# Minibinder design against an Aminobacter AraC-like protein

The target was an AraC-like DNA-binding protein from an unclassified Aminobacter, possibly just one domain of it.

Target sequence: MVMLRIAGGEELVPSGSGAKSGILQRFRQLVEMNFRSHWPVARYAEALGVSADRLHSICTSEIGKSPKALISERLAHEAALRLERSSLTIEQLGHALGFHDPAHFSSFFKQMIGVPPGRYRKIAASLQQEGRNAPTPGFADWP

Starting binder: MNKKKKVKKRYKKDLKELKKQFEKAKKIVESHDGDDSDDAILVLTYLYRKAQRRLKYQFWLRLNQ

In silico complex, binder last:
């Protein structure tokens, strides 16, 4: 089965000036290192040396998404990968991703993906079984 | 130079193949009527959009090498 990985339907590669591109690239790196710690946007902005409003403006003008949305998408993508690739229980997975309450993790995942995590796991496995015809490159989906 | 044309042609081919696989999978899921088919469509759609984004990123990398 070709595993279809979805993070949006459009190119999100920055094409802005060196200053905006540099901040966005550093933001992406910080999110990659810290998304499991559930940093608020203000903490990312502080680490980048910009205001939260400035960071929001850069993300929306360059990518069309808020910093909050980008962080949430990275977290949901990681959850989906682990549901596909591991046998961790839903509770263990939520904890590994920094959720204190499994119900909160399940609600977050359903909000982002559209189905509860246990159901996602079953459906994704079934879809993989049925569509094994196309290769999928192993690069990161985010942006 | 024809390098850009080759990269763009490869990208359009990959998008077409991905769409073909999505439509095939969607048809199979729709043929299995029930509550699970709605959820399966949501998951399939999520996976499809993710794959589109990955193809677009790889296309950008190839254009910029």
């Amino acid at each position: 089965m070709v595993m279809l990985r979805i993070a949006g339907g459009e190119e999100l590669v920055p094409s802005g000036s060196g200053a905006k591109s540099g901040i966005l690239q550093r933001f992406r790196q910080l999110v990659e290192m810290n998304f499991r710690s559930h940093w608020p946007v203000a903490r990312y902005a502080e680490a980048l040396g910009v205001s939260a409003d400035r960071l929001h403006s850069i993300c929306t003008s360059e990518i069309g998404k808020s910093p909050k949305a980008l962080i949430s998408e990275r977290l949901a993508h990681e959850a989906a990968l682990r549901l596909e690739r591991s046998s961790l229980t839903i509770e263990q997975l939520g904890h590994a991703l920094g959720f204190h309450d499994p119900a909160h993790f399940s609600s977050f995942f359903k909000q982002m993906i559209g189905v509860p995590p246990g159901r996602y796991r079953k459906i994704a496995a079934s879809l993989q079984q049925e569509g094994r015809n196309a290769p999928t490159p192993g690069f990161a989906d985010w942006p | 130079m024809n390098k850009k044309k080759k990269v763009k042609k490869r990208y359009k081919k990959d998008l077409k193949e991905l769409k073909k696989q999505f439509e095939k999978a969607k048809k199979i899921v729709e043929s299995h009527d029930g509550d699970d088919s709605d959820d399966a469509i949501l998951v399939l759609t999520y996976l499809y959009r993710k794959a589109q984004r990955r193809l677009k990123y790889q296309f950008w990398l190839r254009l910029n090498q």

Every structure and binding outcome here was predicted by computation, and none was measured.

## 1. V43L/L44I/K50R/Q58F

This mutant was predicted to bind far more weakly than the reference (the best design so far, here the starting binder). On the binder's second helix, V43 had rested against target V115, Y120 and I123, L44 against target L127, and K50 had hydrogen-bonded to target H77. Q58 had no steady partner. The mutant could not be placed reliably, leaving the cause unresolved.

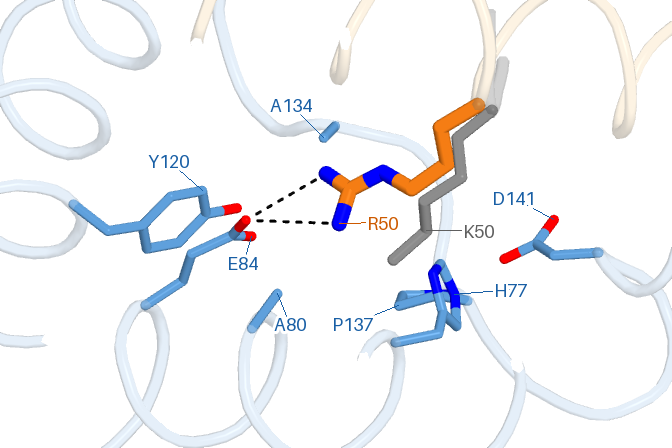
K50R near target H77, E84 and Y120, with the old side chain gray, the new one orange and target residues blue. Each close-up shows one of several predicted models, with close polar atoms joined by dashes; only those that persist from model to model count as bonds in the text.

## 2. Q21F/A40H/Y48F/Q58M

These substitutions were expected to hurt binding. Binder Q21, Y48 and Q58 had made no consistent contact, and A40 had only grazed target I123 and L127. Histidine may have crowded that nonpolar patch, but the mutant's placement was too uncertain to tell.

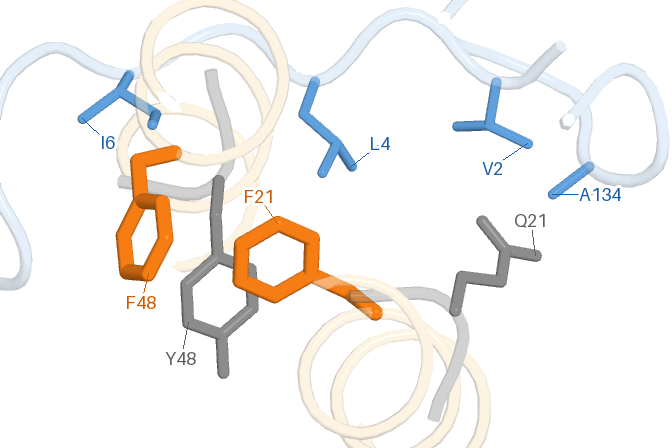
Q21F and Y48F laid onto the reference pose, near target V2, L4, I6 and A134.

## 3. Q21E

Q21E left predicted binding essentially unchanged. Binder Q21, on the first helix, had lacked a steady partner, whereas glutamate lay against target N133. The binder shifted and its W60 lost contact with target V13, so gain and loss may have cancelled.

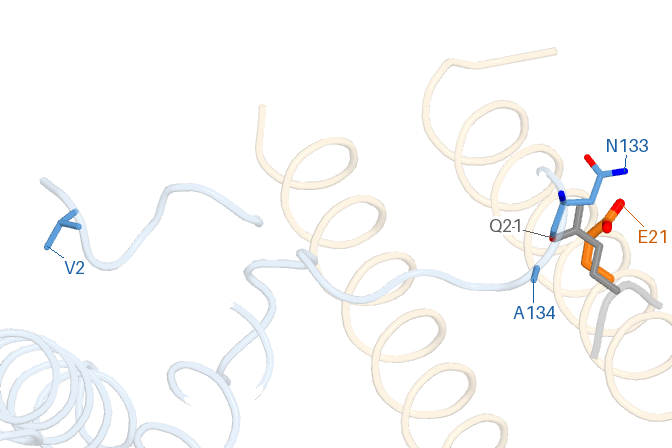
Q21E with target V2, N133 and A134.

## 4. Y48L

Y48L was predicted to weaken binding. The binder's tyrosine had no stable target contact, while leucine brushed target F139 in a shifted pose. These contacts did not explain the decline.

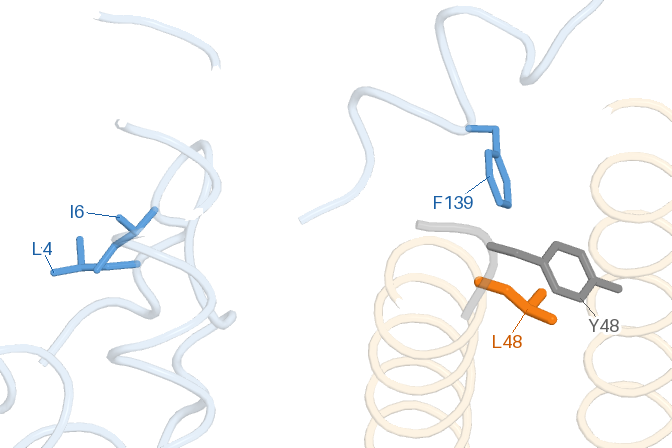
Y48L with target L4, I6 and F139.

## 5. D36E/Y48D/A51I/W60D

A large loss of binding was predicted for this mutant, which had no dependable bound arrangement. Binder D36, in the loop, had formed a salt bridge with target R119, and W60 had covered target V13. Y48 and A51 had no regular partners. Glutamate kept the loop's charge at a longer reach, while aspartate was a poor chemical match for valine, but neither effect was isolated.

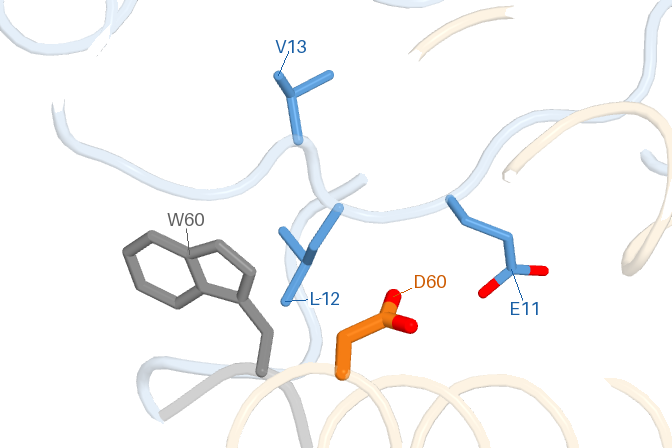
W60D with target E11, L12 and V13.

## 6. D39M/Y46L/R49S/R54W

Together, these were expected to hurt binding badly. Binder D39 had touched target V115 and paired with target R119, a salt bridge that methionine cannot make. Binder Y46 had leaned on target I113, R49 had no steady contact, and R54 had sat near the like-charged target R5. No credible complex emerged, so the missing acid and aromatic ring remained only suspects.

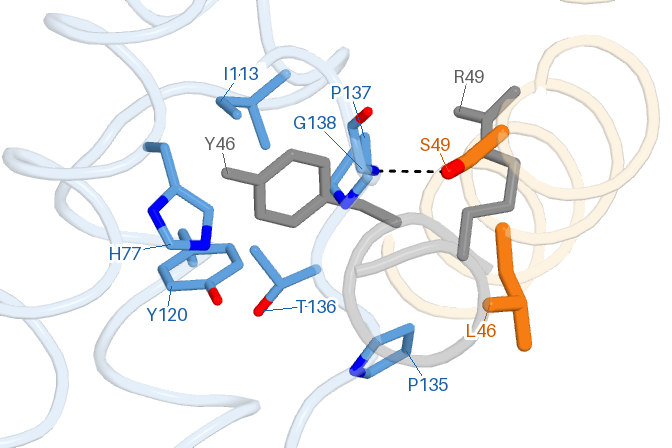
Y46L and R49S with target H77, I113, Y120 and P135 through G138.

## 7. Q21T/R54D/K56F/Q58R

Predicted binding weakened sharply with this set. Binder Q21 and Q58 had been unengaged, and K56 had just reached target E10. In principle, R54D could turn repulsion from target R5 into attraction, but the mutant found no reliable position. The old contacts offered little explanation.

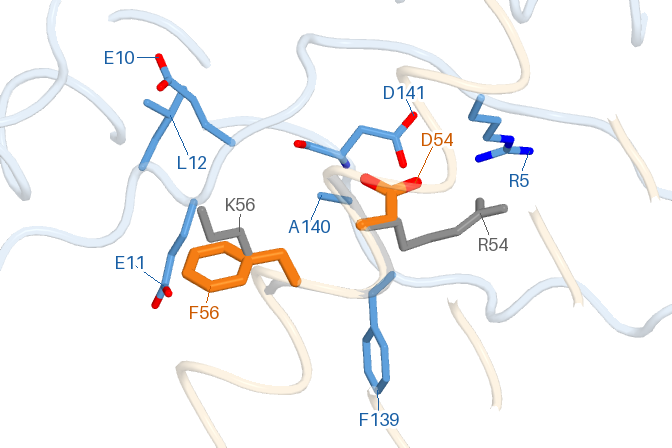
R54D and K56F overlaid on the reference pose, near target R5, E10, E11 and L12.

## 8. F22D/A40L/L47I/A51V

This combination was predicted to weaken binding greatly, and its docking was uncertain. Binder A40 had skimmed target I123 and L127, and binder L47 had skimmed target E84, Y120 and L127. F22 and A51 had no lasting target contacts. Aspartate at 22 and the β-branched isoleucine and valine all favor helices less than the residues they replaced, so the binder's own fold may have suffered.

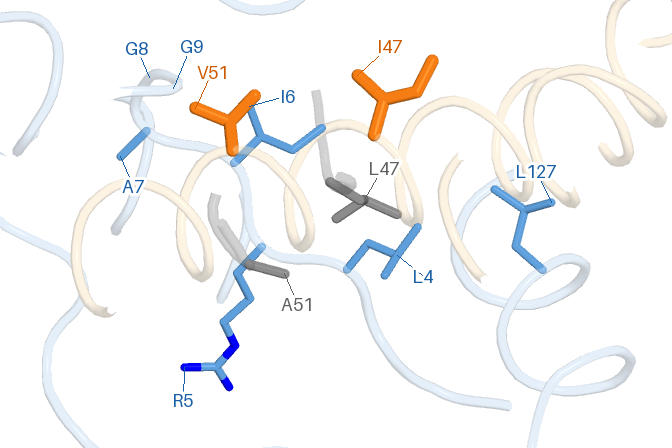
L47I and A51V laid onto the reference pose, near target L4 through G9 and L127.

## 9. K56H

K56H was expected neither to help nor to hurt. Binder K56 had only a marginal contact with target E10, and histidine had no steady contact in the shifted pose. The lysine apparently contributed little.

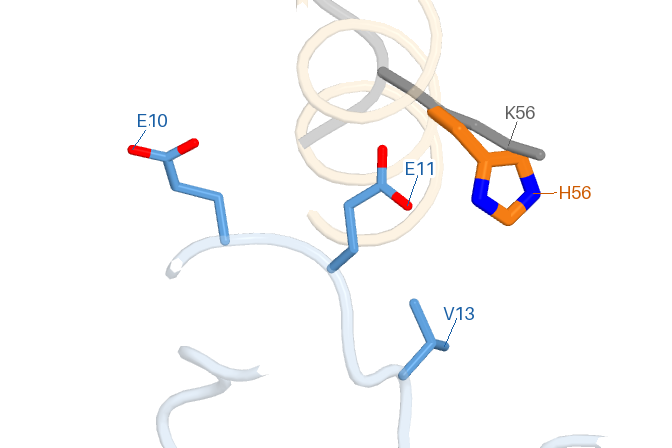
K56H with target E10, E11 and V13.

## 10. F22L/K24R/L47T/A51G

The prediction for this mutant was much weaker binding. Of the four binder residues, only L47 had met the target, lightly, at E84, Y120 and L127. Threonine offers less nonpolar surface and glycine tends to loosen a helix, but without a trustworthy complex neither explanation could be checked.

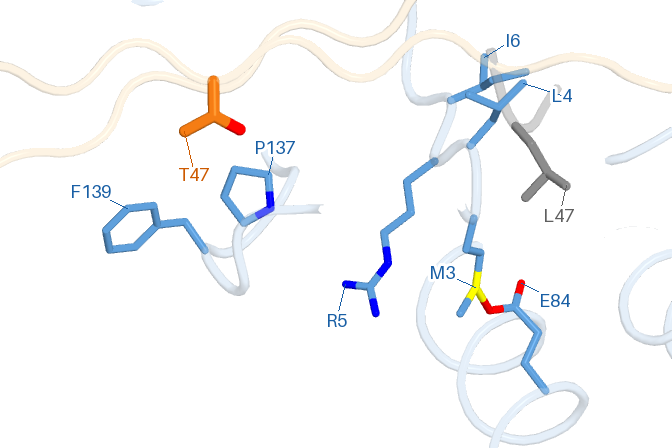
L47T placed on the reference pose, near target L4, I6, E84 and F139.

## 11. Q21I/K50R/R54D/W60I

These four were expected to hurt binding severely. Binder K50 had hydrogen-bonded to target H77, R54 had been close to target R5, W60 had touched target V13, and Q21 had no regular partner. The mutant did not settle convincingly on the target, and no single substitution could be blamed.

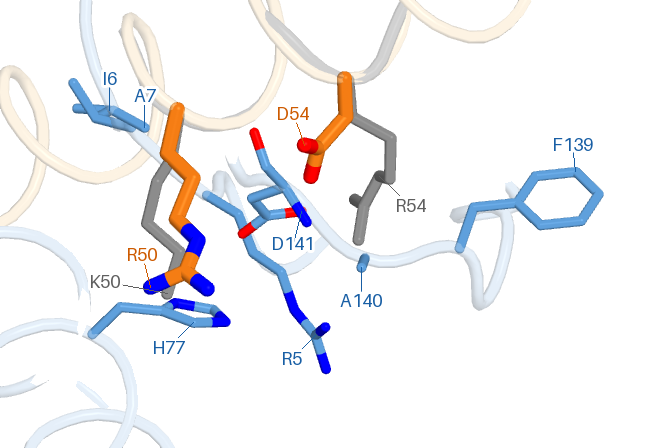
K50R and R54D overlaid on the reference pose, near target R5, H77 and D141.

## 12. V43A

V43A alone was predicted to weaken binding drastically. Binder V43 had nestled among target V115, Y120 and I123, and with alanine no reliable complex remained. Removing two methyl groups probably left this hydrophobic patch underfilled, marking V43 as a likely anchor.

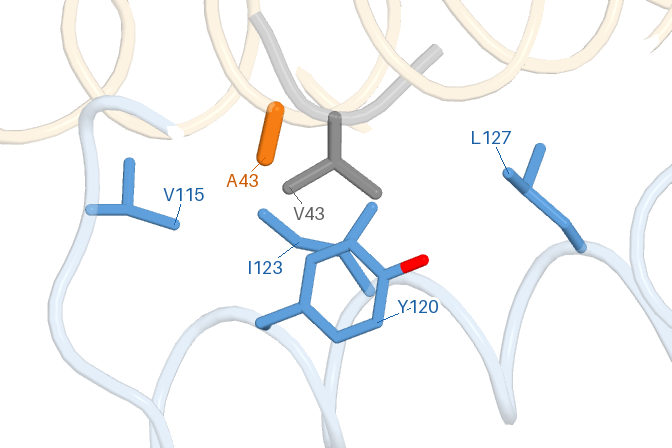
V43A with target V115, Y120, I123 and L127.

## 13. K50R

On its own, K50R was predicted to strengthen binding greatly, and it became the reference. Binder K50 had hydrogen-bonded to target H77, whereas arginine formed a salt bridge with target E84. The binder shifted, bringing its V43 against target A124 as well. Arginine's longer reach and broad guanidinium group probably suited the glutamate better. Mutants 1 and 11 had also carried K50R, so their other substitutions apparently masked its benefit.

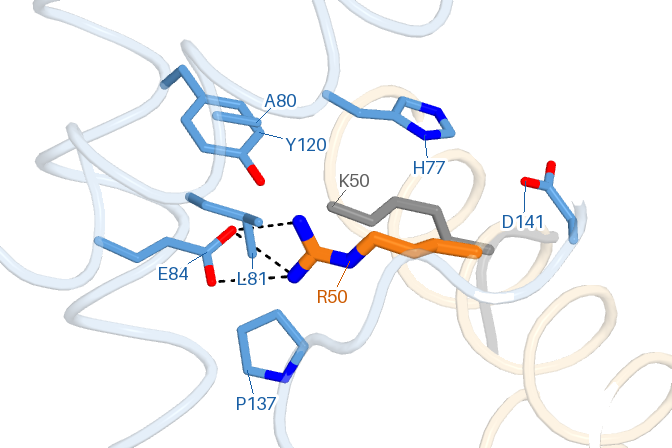
K50R with target H77, A80, L81, E84 and Y120.

## 14. H32R/L44A/R54N/Y57E

No real change in binding was predicted, and the reference was kept. Binder positions 32, 54 and 57 had lacked steady partners in the reference. Now R32 formed a salt bridge with target E130, E57 formed one with target R5, and N54 hydrogen-bonded to the backbone of target P143. Binder position 44 traded target L127 for F139, and binder D14 met target W142. Exposed polar contacts compete with water and may have added little, or the loss of leucine may have offset them.

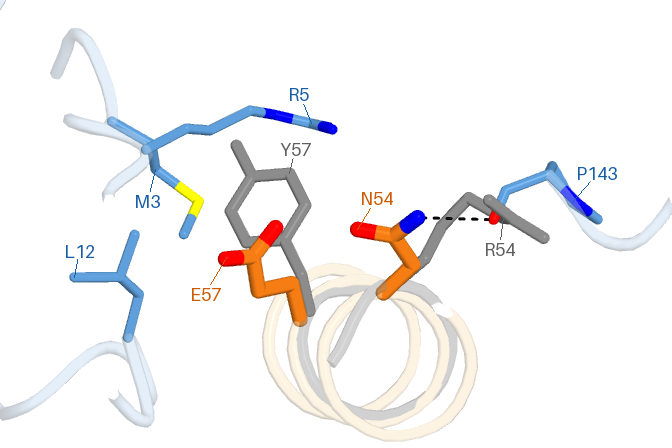
Y57E and R54N near target M3, R5, L12 and P143, with the old binder laid onto the new pose.

## 15. D39W/A51V/R54F/Y57W

This bulkier set was expected to hurt binding substantially and yielded no dependable complex. Binder A51, R54 and Y57 had no stable contacts to lose, but D39 had lain against target V115 and formed a salt bridge with target R119. As in mutant 6, losing that acid was a plausible cause, though added bulk could also have interfered.

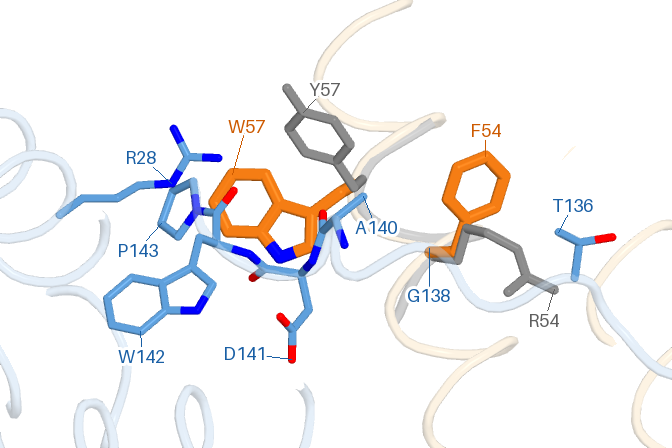
Y57W and R54F laid onto the reference pose, near target R28, D141, W142 and P143.

## 16. D36N/D39G/L44K/R53A

Binding was predicted to be far weaker here, with no well-defined pose. The mutant removed both binder acids that had paired with target R119 and put a charge where binder L44 had touched the hydrophobic target L127. Any relief from removing binder R53, which had been near the positive target K65, was apparently outweighed.

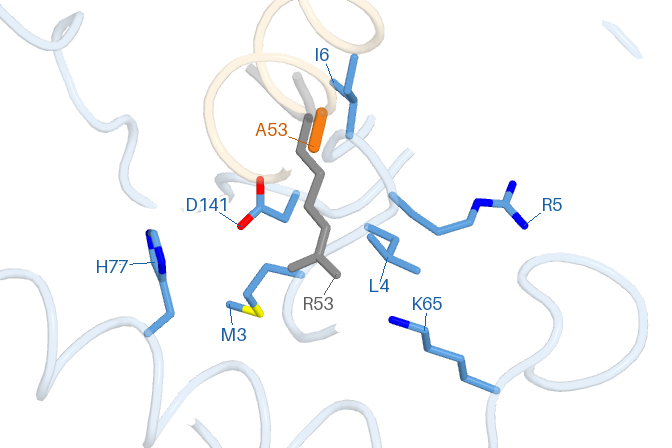
R53A with target R5, K65, H77 and D141.

## 17. N2E/K24Y/A25L/L42T

This mutant was predicted to strengthen binding and became the reference. On the binder's first helix, K24 and A25 had made no steady contacts. Now Y24 lay against target N133 and A134, and L25 against target E130, G131 and F139. Binder T42 kept leucine's contacts with target G114 and V115, while position 2 stayed unengaged.

The pose shifted, so that binder D14 met target W142, binder K20 met target T136, and binder Q21 hydrogen-bonded to the backbone of target G131. The larger nonpolar surfaces at 24 and 25 may have helped the first helix hold the target's C-terminal stretch, although no substitution was tested separately.

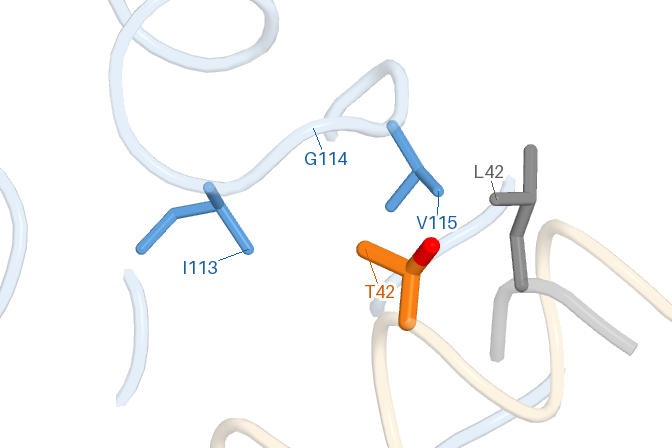
L42T with target I113, G114 and V115.

## 18. D14R/L18A/Q21T/R54D

Predicted binding stayed about level, so these were not carried forward. Binder D14 had rested on target W142, and L18 on target F139 and W142. Their replacements only grazed W142 and F139, respectively. Binder T21 kept contact with target F139 and the hydrogen bond to target T136, but swapped its backbone partner from target G131 to P137. Binder position 54 moved from brushing target W142 and P143 to brushing target R5.

Elsewhere, binder E17 traded target W142 for a backbone hydrogen bond with target T136, binder Y24 gained target P135, and binder Q58 lost target P143. The gains and losses may have balanced.

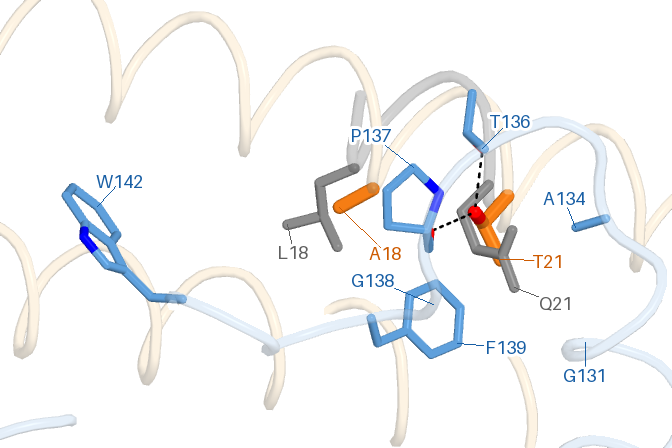
Q21T and L18A with target G131, T136, P137, F139 and W142.

## 19. A40Q

A40Q made no appreciable difference to predicted binding and was not retained. Binder A40 had lightly touched target I123 and L127. Glutamine sat more fully against I123, but binder D36 lost its packing against target R119, possibly offsetting the gain.

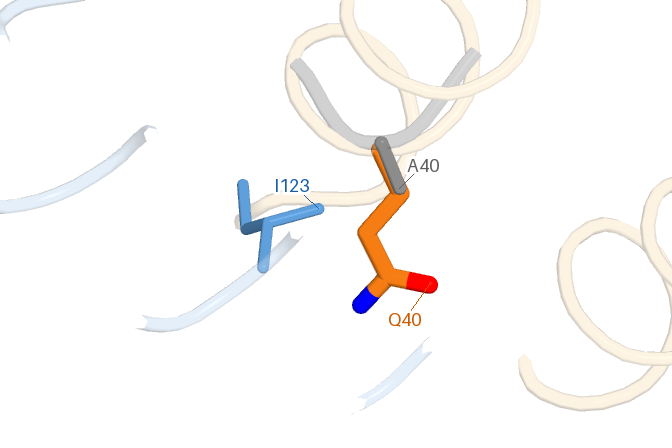
A40Q with target I123.

## Final design and the target's preferences

The best design was mutant 17, carrying N2E/K24Y/A25L/L42T/K50R. It had a confidently modelled interface and was predicted to bind far more strongly than the starting binder.

Final binder: MEKKKKVKKRYKKDLKELKKQFEYLKKIVESHDGDDSDDAITVLTYLYRRAQRRLKYQFWLRLNQ

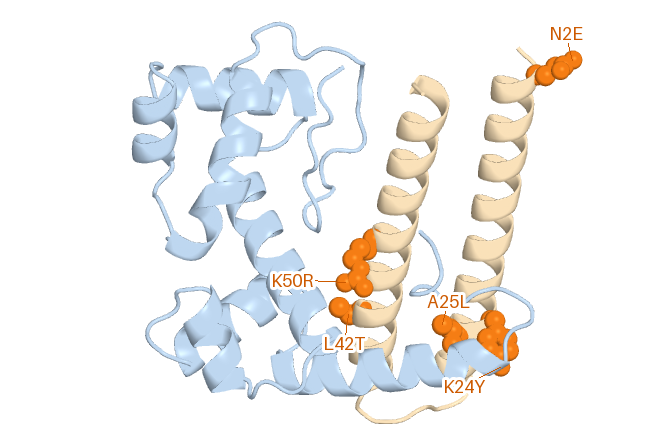
The whole final complex, with the target pale blue, the binder pale orange and side chains that differ from the start as orange spheres.

The clearest preferences in the predictions were for arginine at binder position 50, pairing with target E84, and valine at 43, filling the patch of target V115, Y120, I123, A124 and L127. Beside them, binder Y46 covered target A80, I113 and Y120. The predictions also favored keeping the acids at binder positions 36 and 39 facing target R119, although these were only ever changed alongside other residues.

The target's C-terminal stretch appeared to suit mostly nonpolar side chains. Binder L18, L25, L44, L47, Y48 and A51 gathered around target F139, L18 and L55 met target W142, and Y24 lay along target N133 and A134. Binder position 21 supplied hydrogen bonds there, as either glutamine or threonine.

The predictions argued against shrinking binder V43, replacing Y48 with leucine and, less directly, removing the acid at 39. Added salt bridges at binder positions 32 and 57 brought no net predicted gain in the mutant that carried them. Overall, the predictions favored a well-filled hydrophobic center, flanked by charges matched to target E84 and R119.